# Shaping an antibody against TSR2

Our target is the pre-rRNA-processing protein TSR2 from Nematocida. The site is mostly helical, a hydrophobic patch bordered by acidic side chains, and our binder is an antibody Fv. Every structure and every effect on binding you will meet comes from a prediction model, not a laboratory test.

The target: MLGVDASSKLFFTAIMGWEPITDMIEEGLAPEEIDVISASISDTLSEFGRINKTDSIVLDLEDFLHSVFEEYGVSVSDELLSELVELVMKIHNTKNKNRE

The starting design: VH: EVKLVESGGGLVQPGGSLTLSCATSGFTFSNYGMYWVRQTPEKRLEWVAYIYRDSSRTYYSDAVKGRFTISRDNAKNTLFLQMSRLKSEDTAVYYCARVQHFYIDYWGQGTSVTVSS VL: DVVMTQTPLSLPVSLGDQASISCRSSQSLLPFSSFFPPHWYLQKPGQSPKLLIYKVSNRASGVPDRFSGSGSGTDFTLKISRVEAEDLGVYFCSQIGLRQRVTFGGGTKLEIK

A model of the two together, with the target as the first chain:
Amino acid sequence: MLGVDASSKLFFTAIMGWEPITDMIEEGLAPEEIDVISASISDTLSEFGRINKTDSIVLDLEDFLHSVFEEYGVSVSDELLSELVELVMKIHNTKNKNRE
Amino acid sequence: EVKLVESGGGLVQPGGSLTLSCATSGFTFSNYGMYWVRQTPEKRLEWVAYIYRDSSRTYYSDAVKGRFTISRDNAKNTLFLQMSRLKSEDTAVYYCARVQHFYIDYWGQGTSVTVSS
Amino acid sequence: DVVMTQTPLSLPVSLGDQASISCRSSQSLLPFSSFFPPHWYLQKPGQSPKLLIYKVSNRASGVPDRFSGSGSGTDFTLKISRVEAEDLGVYFCSQIGLRQRVTFGGGTKLEIK
């Protein structure tokens, strides 16, 4: 079982509140798969401190989310995808703003 | 019944070109991403190319990038692989394969390509 | 690049034996790897590969329950509880990863000793 933690739950909530997700669920994206997406983000980002928009891991996150969501239906504009990526970054960076 | 039938294989000289086709039936072709995968004479399976359901993105293995082009005609339920500048290393049985959300669930019977002088 | 290592390369068995095939993946070193579980395919003599097990442990339609898959992290196993003649062939593990890149293991030939 992949790490299901507080960060993973926040990422799940962010994805579930993201406007295009309803169409993808209608096309067959199950909530269990969204759990796995969220856990994979948490697991990967846990290896990083604060991340900036120019970091290569953010490009990988964009590619990951695009790849996953394209398999489940409606084409997602770059702008909508960027909104989700920025929210994920904000959640992660808020958790990691503490102690040096 | 899901069917994938490759055709267009044959013997070709190095530097030559060949176009493979995959006729599909028994499912709504436009709902699925598709792969070309090849099996070498040593029986190893190697990824060749991938195309999204709507052709919006294509991906290629490093071995074929710049030489091969994957395409599809959703109106005709047909997948294609255009191969150019063929090398002896491209000798293989070529399969088309249907993708079900990050796994291959059906394979065709394959078409043989031999690149030899 | 992801490497999938299968062991053994050749597995001679008697009919009725239990068989076990291992697959180890380097994909856990890549970003978002936990989203992309491995799958198993069987290629019977003279045939194309066919899906056997998807997402670690789910049997494809028509696959008998003597086949089971398990594993986590980097290590995955396919077991056949009682080998039958129709089970003979080459078994491949596989993963699809980021940007739809797919990798296959080198194969395990199940054959009668």

Numbering runs sequentially along each chain. I call antibody residues heavy or light, and all others belong to the target.

At the outset, light F32 lies against I41, T44, D60, L61 and F64, while light F35 covers V36, I37, F64 and V68. Light R99 pairs with D60 and D63, and the heavy chain meets the stretch from H66 to Y72. Each step mutates the best design so far, our working design.

## 1. Light F35->D + F36->M

Light F35->D + F36->M is predicted to impair binding severely. Both original rings touch F64, and the variant has no reliable pose to inspect. Putting a charge against a hydrophobic patch is a likely cost, though we cannot separate the two mutations. We keep the starting design.

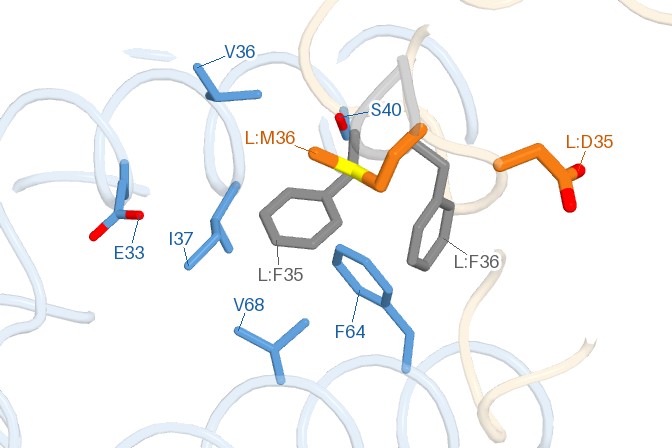
Light F35->D + F36->M is overlaid on the earlier pose near V36, I37, F64 and V68, with old side chains gray, new ones orange and target residues blue. Dashes in these pictures mark polar contacts in a single prediction; only those that persist from model to model count as bonds in the text.

## 2. Light F35->W

Here we examine light F35->W. Predicted binding is diminished by it. Tryptophan keeps the old hydrophobic partners, reaches E33 and adds a backbone hydrogen bond with S40. Those contacts don't explain the loss; perhaps the larger ring fits less comfortably. Phenylalanine stays.

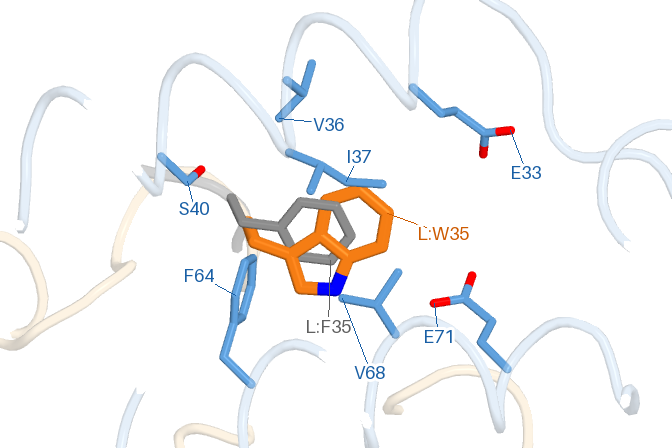
Light F35->W is shown with E33, V36, I37, S40, F64 and V68.

## 3. Heavy N31->S + heavy Y50->F + light P37->Q

Once heavy N31->S + heavy Y50->F + light P37->Q is made, the modelled interaction is strengthened. Heavy position 50 gives up its hydroxyl and its hydrogen bond to E71, and none of the new residues steadily touches the target.

The gains appear elsewhere: heavy Y52 meets S67, heavy R53 hydrogen-bonds to the E70 backbone, and heavy S56 to H66. That suggests an indirect effect on how the loops sit. All three mutations enter the working design.

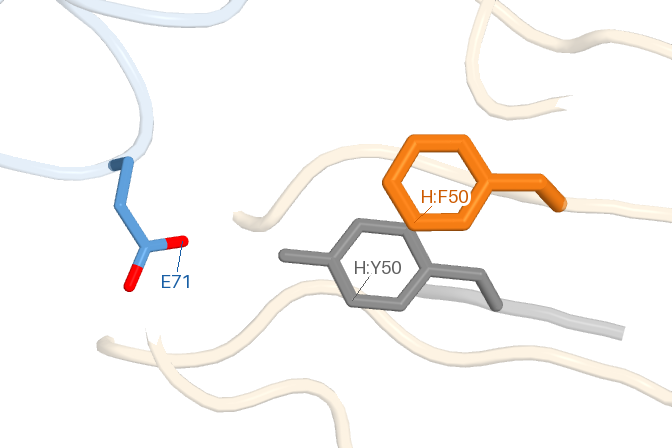
Heavy Y50->F is shown beside E71.

## 4. Light Q100->K

Light Q100->K is predicted to improve binding. In the working design this glutamine, in the third light loop, only grazes S67, whereas lysine forms a salt bridge with E71. A positive charge plausibly suits this acidic border, although several other contacts come and go too. We carry the lysine forward.

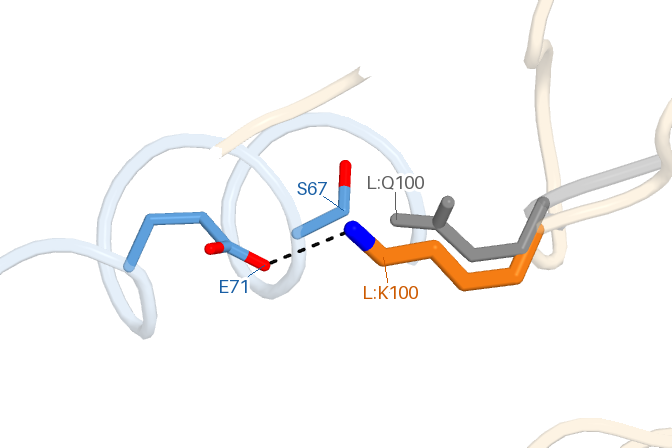
Light Q100->K appears with S67 and E71.

## 5. Heavy R57->Y + H101->K

Now consider heavy R57->Y + H101->K. Predicted binding is greatly diminished. Tyrosine still rests on H66, but loses the arginine's hydrogen bond there and its salt bridge with E62. Lysine keeps contact with E71 and Y72, trading a backbone hydrogen bond with the former for a hydrogen bond with the latter. Either change could be costly, and we keep neither.

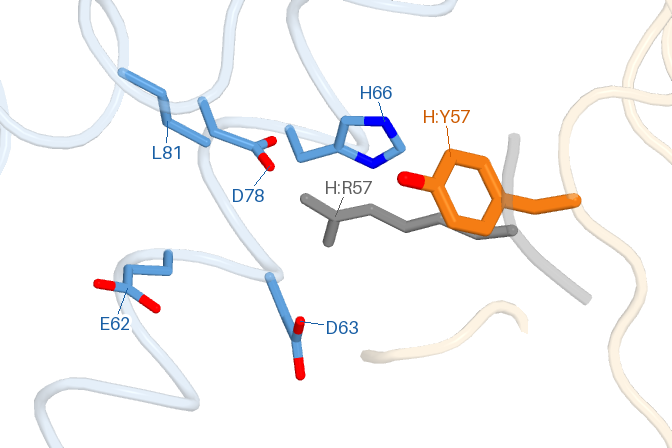
Heavy R57->Y is shown near E62, D63 and H66.

## 6. Heavy R57->T + light F32->H + light K100->T

With heavy R57->T + light F32->H + light K100->T in place, the computed interaction is badly undermined. No dependable pose emerges, so we reason from what is removed: salt bridges to E62 and E71, and a hydrophobic ring against I41, L61 and F64. Threonine carries no charge, and histidine is more polar than phenylalanine. The working design stands.

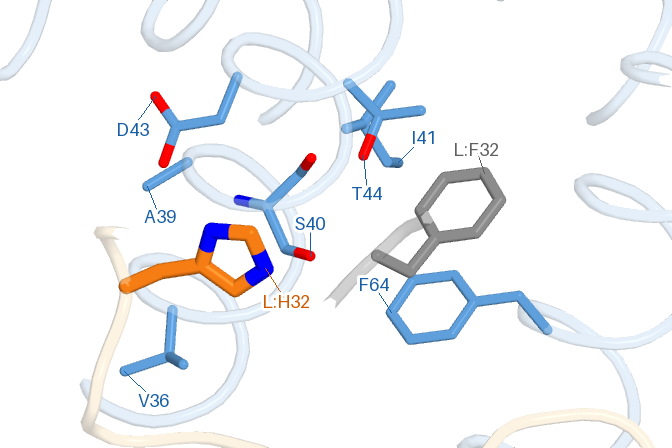
Light F32->H is laid onto the earlier pose near S40, I41, T44 and F64.

## 7. Heavy Y52->R + heavy R53->Y + light S34->Y

Heavy Y52->R + heavy R53->Y + light S34->Y is expected to weaken binding a great deal. Beforehand, heavy Y52 leans on H66 and E70, heavy R53 pairs with E70, and light S34 hydrogen-bonds to S40 and D43. The variant cannot be placed with confidence. The swap may misplace ring and charge, or tyrosine may crowd the serine's space. We discard all three.

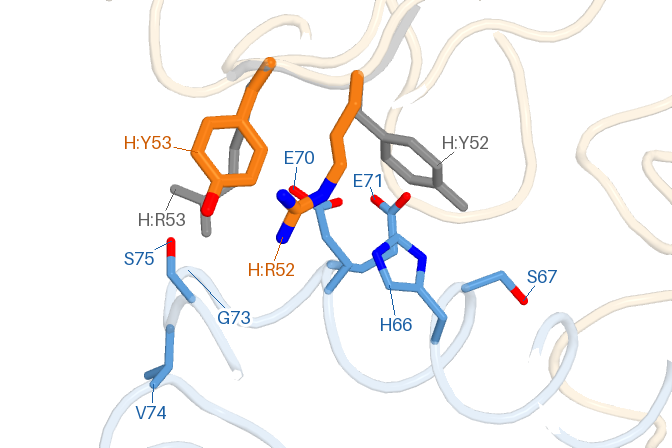
Heavy Y52->R + R53->Y is overlaid on the earlier pose beside H66, E70, E71 and G73.

## 8. Heavy D54->K + V99->Y

Here we look at heavy D54->K + V99->Y. Predicted binding is enhanced. The aspartate sits close to the similarly charged E70, so lysine may relieve repulsion even though it hardly touches that residue. Tyrosine brushes S67 and E71, where valine has no steady contact.

Notice that light K100 loses its salt bridge with E71, so that bond appears dispensable. Both mutations join the working design, with their separate contributions unknown.

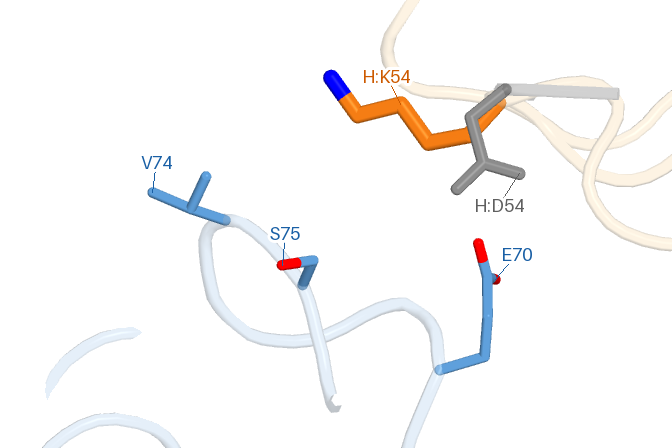
Heavy D54->K is shown with E70, V74 and S75.

## 9. Heavy F102->L + light F32->L

Once we make heavy F102->L + light F32->L, the modelled interaction is severely undermined. The heavy ring normally covers S67 and V68, and the light ring sits among I41, L61 and F64. Leucine is hydrophobic too, so size and flatness may matter, but we have no trustworthy pose to check. Both phenylalanines remain.

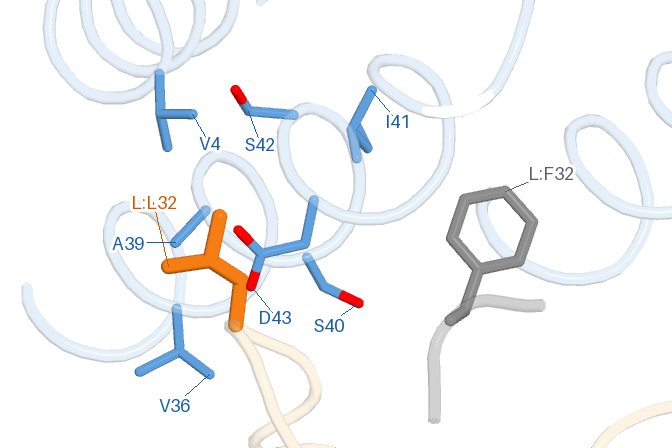
Light F32->L is laid onto the earlier pose near A39, S40, I41 and D43.

## 10. Heavy F102->I

Heavy F102->I is predicted to impair binding. Isoleucine loses the ring's hold on S67 and V68 and finds no steady partner, while heavy Y52 picks up S67. The shorter, branched side chain seems unable to reach the helix from the third heavy loop. We leave it behind.

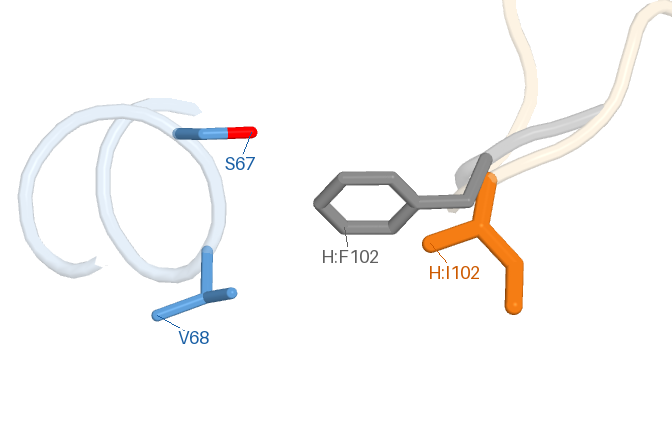
Heavy F102->I appears beside S67 and V68.

## 11. Heavy R57->S + light L98->N

Here we take heavy R57->S + light L98->N. Expected binding is sharply diminished. Serine gives up E62 and H66 for a glancing contact with E70. Asparagine only skims D63, F64 and S67, where leucine rests on D60 and F64. Heavy Y52 and heavy R53 also change partners, suggesting a disturbance across the second heavy loop. Neither mutation is kept.

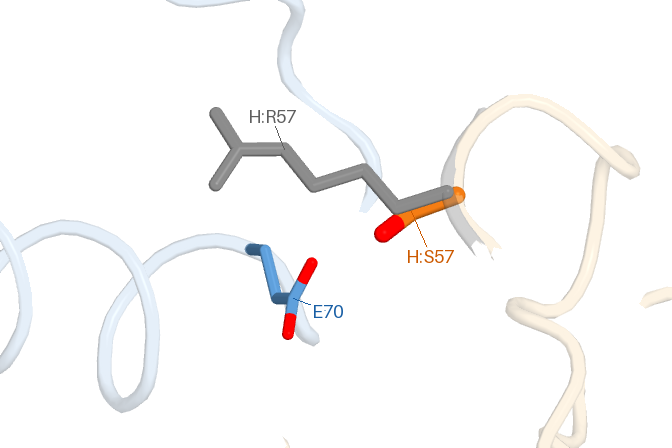
Heavy R57->S is shown near E70, with the old binder laid onto the new pose.

## 12. Heavy S56->G + light P31->K

After heavy S56->G + light P31->K, the computed interaction is much weaker. Glycine loses only a faint touch on H66. Lysine replaces proline's packing against I57 and D60 with a T44 contact and a D60 salt bridge, while heavy R57 loses its bridge to E62. Removing proline and adding glycine may both loosen their loops. The working design is unchanged.

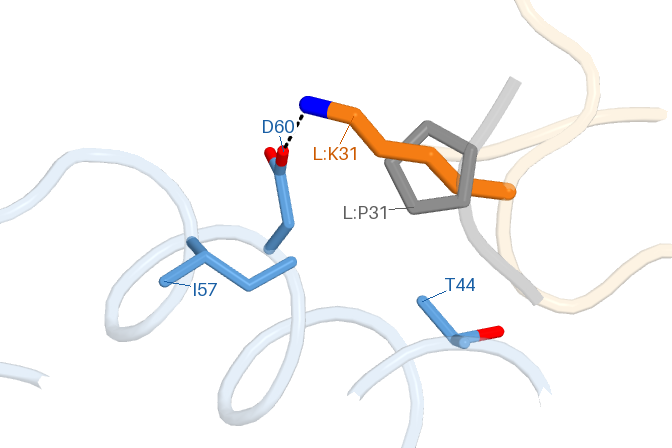
Light P31->K is shown with T44, I57 and D60.

## 13. Light F35->Y + K100->S

Light F35->Y + K100->S is expected to harm binding greatly. Tyrosine retains the hydrophobic contacts and hydrogen-bonds to E33, and serine loses just a marginal contact with S67. These local changes hardly explain so large a drop. The hydroxyl may be awkward to accommodate, or the lysine's charge may help at a distance. We adopt neither.

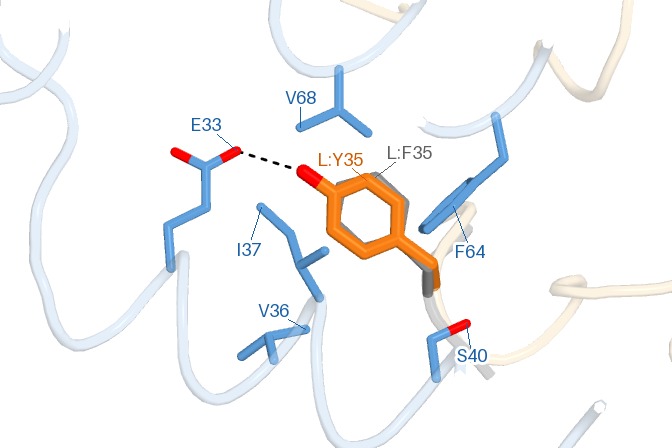
Light F35->Y appears among E33, V36, I37, F64 and V68.

## 14. Heavy H101->F

Here we examine heavy H101->F. Predicted binding is greatly diminished by it. Histidine hydrogen-bonds to E71 and lies against E71 and Y72. Phenylalanine meets E33 and I37 instead, and the pose shifts, taking heavy Y52 off H66 and heavy R53 off E70. I infer that the polar ring helps hold the heavy chain in register. Histidine stays.

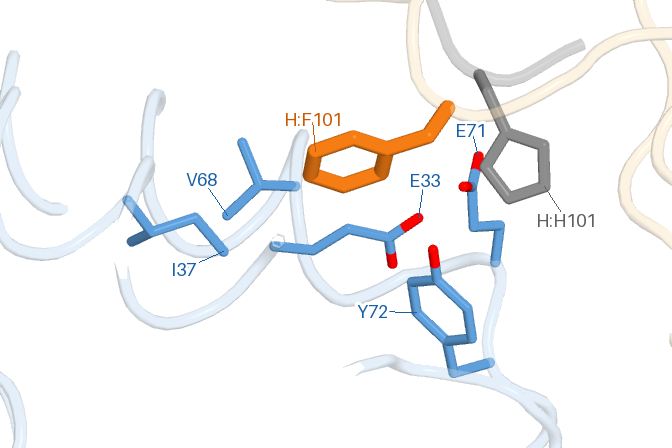
Heavy H101->F is shown with E33, I37, E71 and Y72.

## 15. Heavy Y99->F

Once heavy Y99->F is made, the modelled interaction is undermined. Tyrosine only brushes S67 and E71; phenylalanine settles against E71, and heavy R53 loses its hydrogen bond to the G73 backbone. The hydroxyl may suit these polar surroundings, though it makes no steady bond with the target. We retain tyrosine.

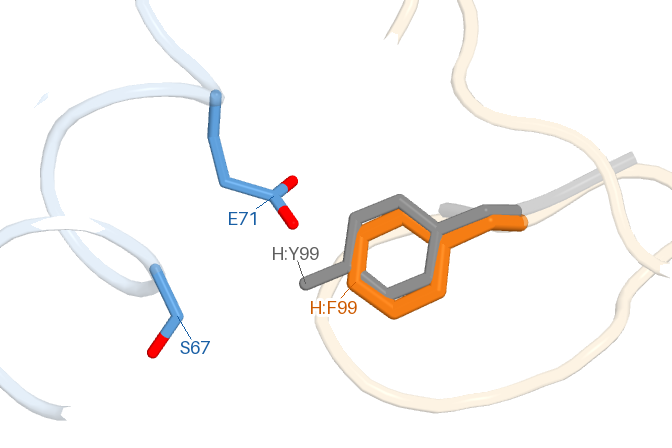
Heavy Y99->F appears beside S67 and E71.

## What this target wants

The best design is the one from step 8, predicted to bind far better than the start. It carries heavy N31->S + Y50->F + D54->K + V99->Y and light P37->Q + Q100->K.

Its sequence: VH: EVKLVESGGGLVQPGGSLTLSCATSGFTFSSYGMYWVRQTPEKRLEWVAFIYRKSSRTYYSDAVKGRFTISRDNAKNTLFLQMSRLKSEDTAVYYCARYQHFYIDYWGQGTSVTVSS VL: DVVMTQTPLSLPVSLGDQASISCRSSQSLLPFSSFFQPHWYLQKPGQSPKLLIYKVSNRASGVPDRFSGSGSGTDFTLKISRVEAEDLGVYFCSQIGLRKRVTFGGGTKLEIK

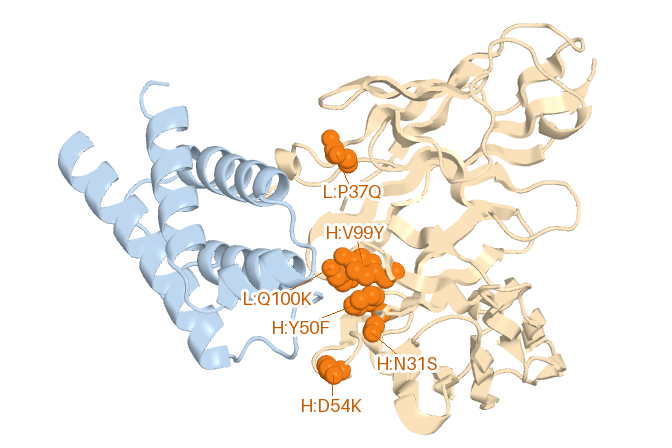
The whole final complex shows the target in pale blue, the binder in pale orange and the side chains that differ from the start as orange spheres.

So what do the predictions favor? On the hydrophobic patch, they favor phenylalanine at light 32, light 35 and heavy 102, supported by light P31, light F36 and light L98. The evidence is cleanest at light 35 and heavy 102, where single mutations lower predicted binding.

Around the acidic border, they favor positive and hydrogen-bonding side chains: light R99 at D60, heavy R57 at E62, heavy R53 at E70, heavy H101 at E71, and light S34 at S40 and D43. Heavy Y52 adds a ring against H66. Lysine is preferred to glutamine at light 100, and tyrosine to phenylalanine at heavy 99. Every replacement of heavy R57 fares badly, though always alongside other mutations.

Finally, the predictions argue against a larger ring at light 35 and a nonpolar ring at heavy 101. More tentatively, they discourage an acid facing E70, and charged or polar replacements for the side chains that cover the hydrophobic patch.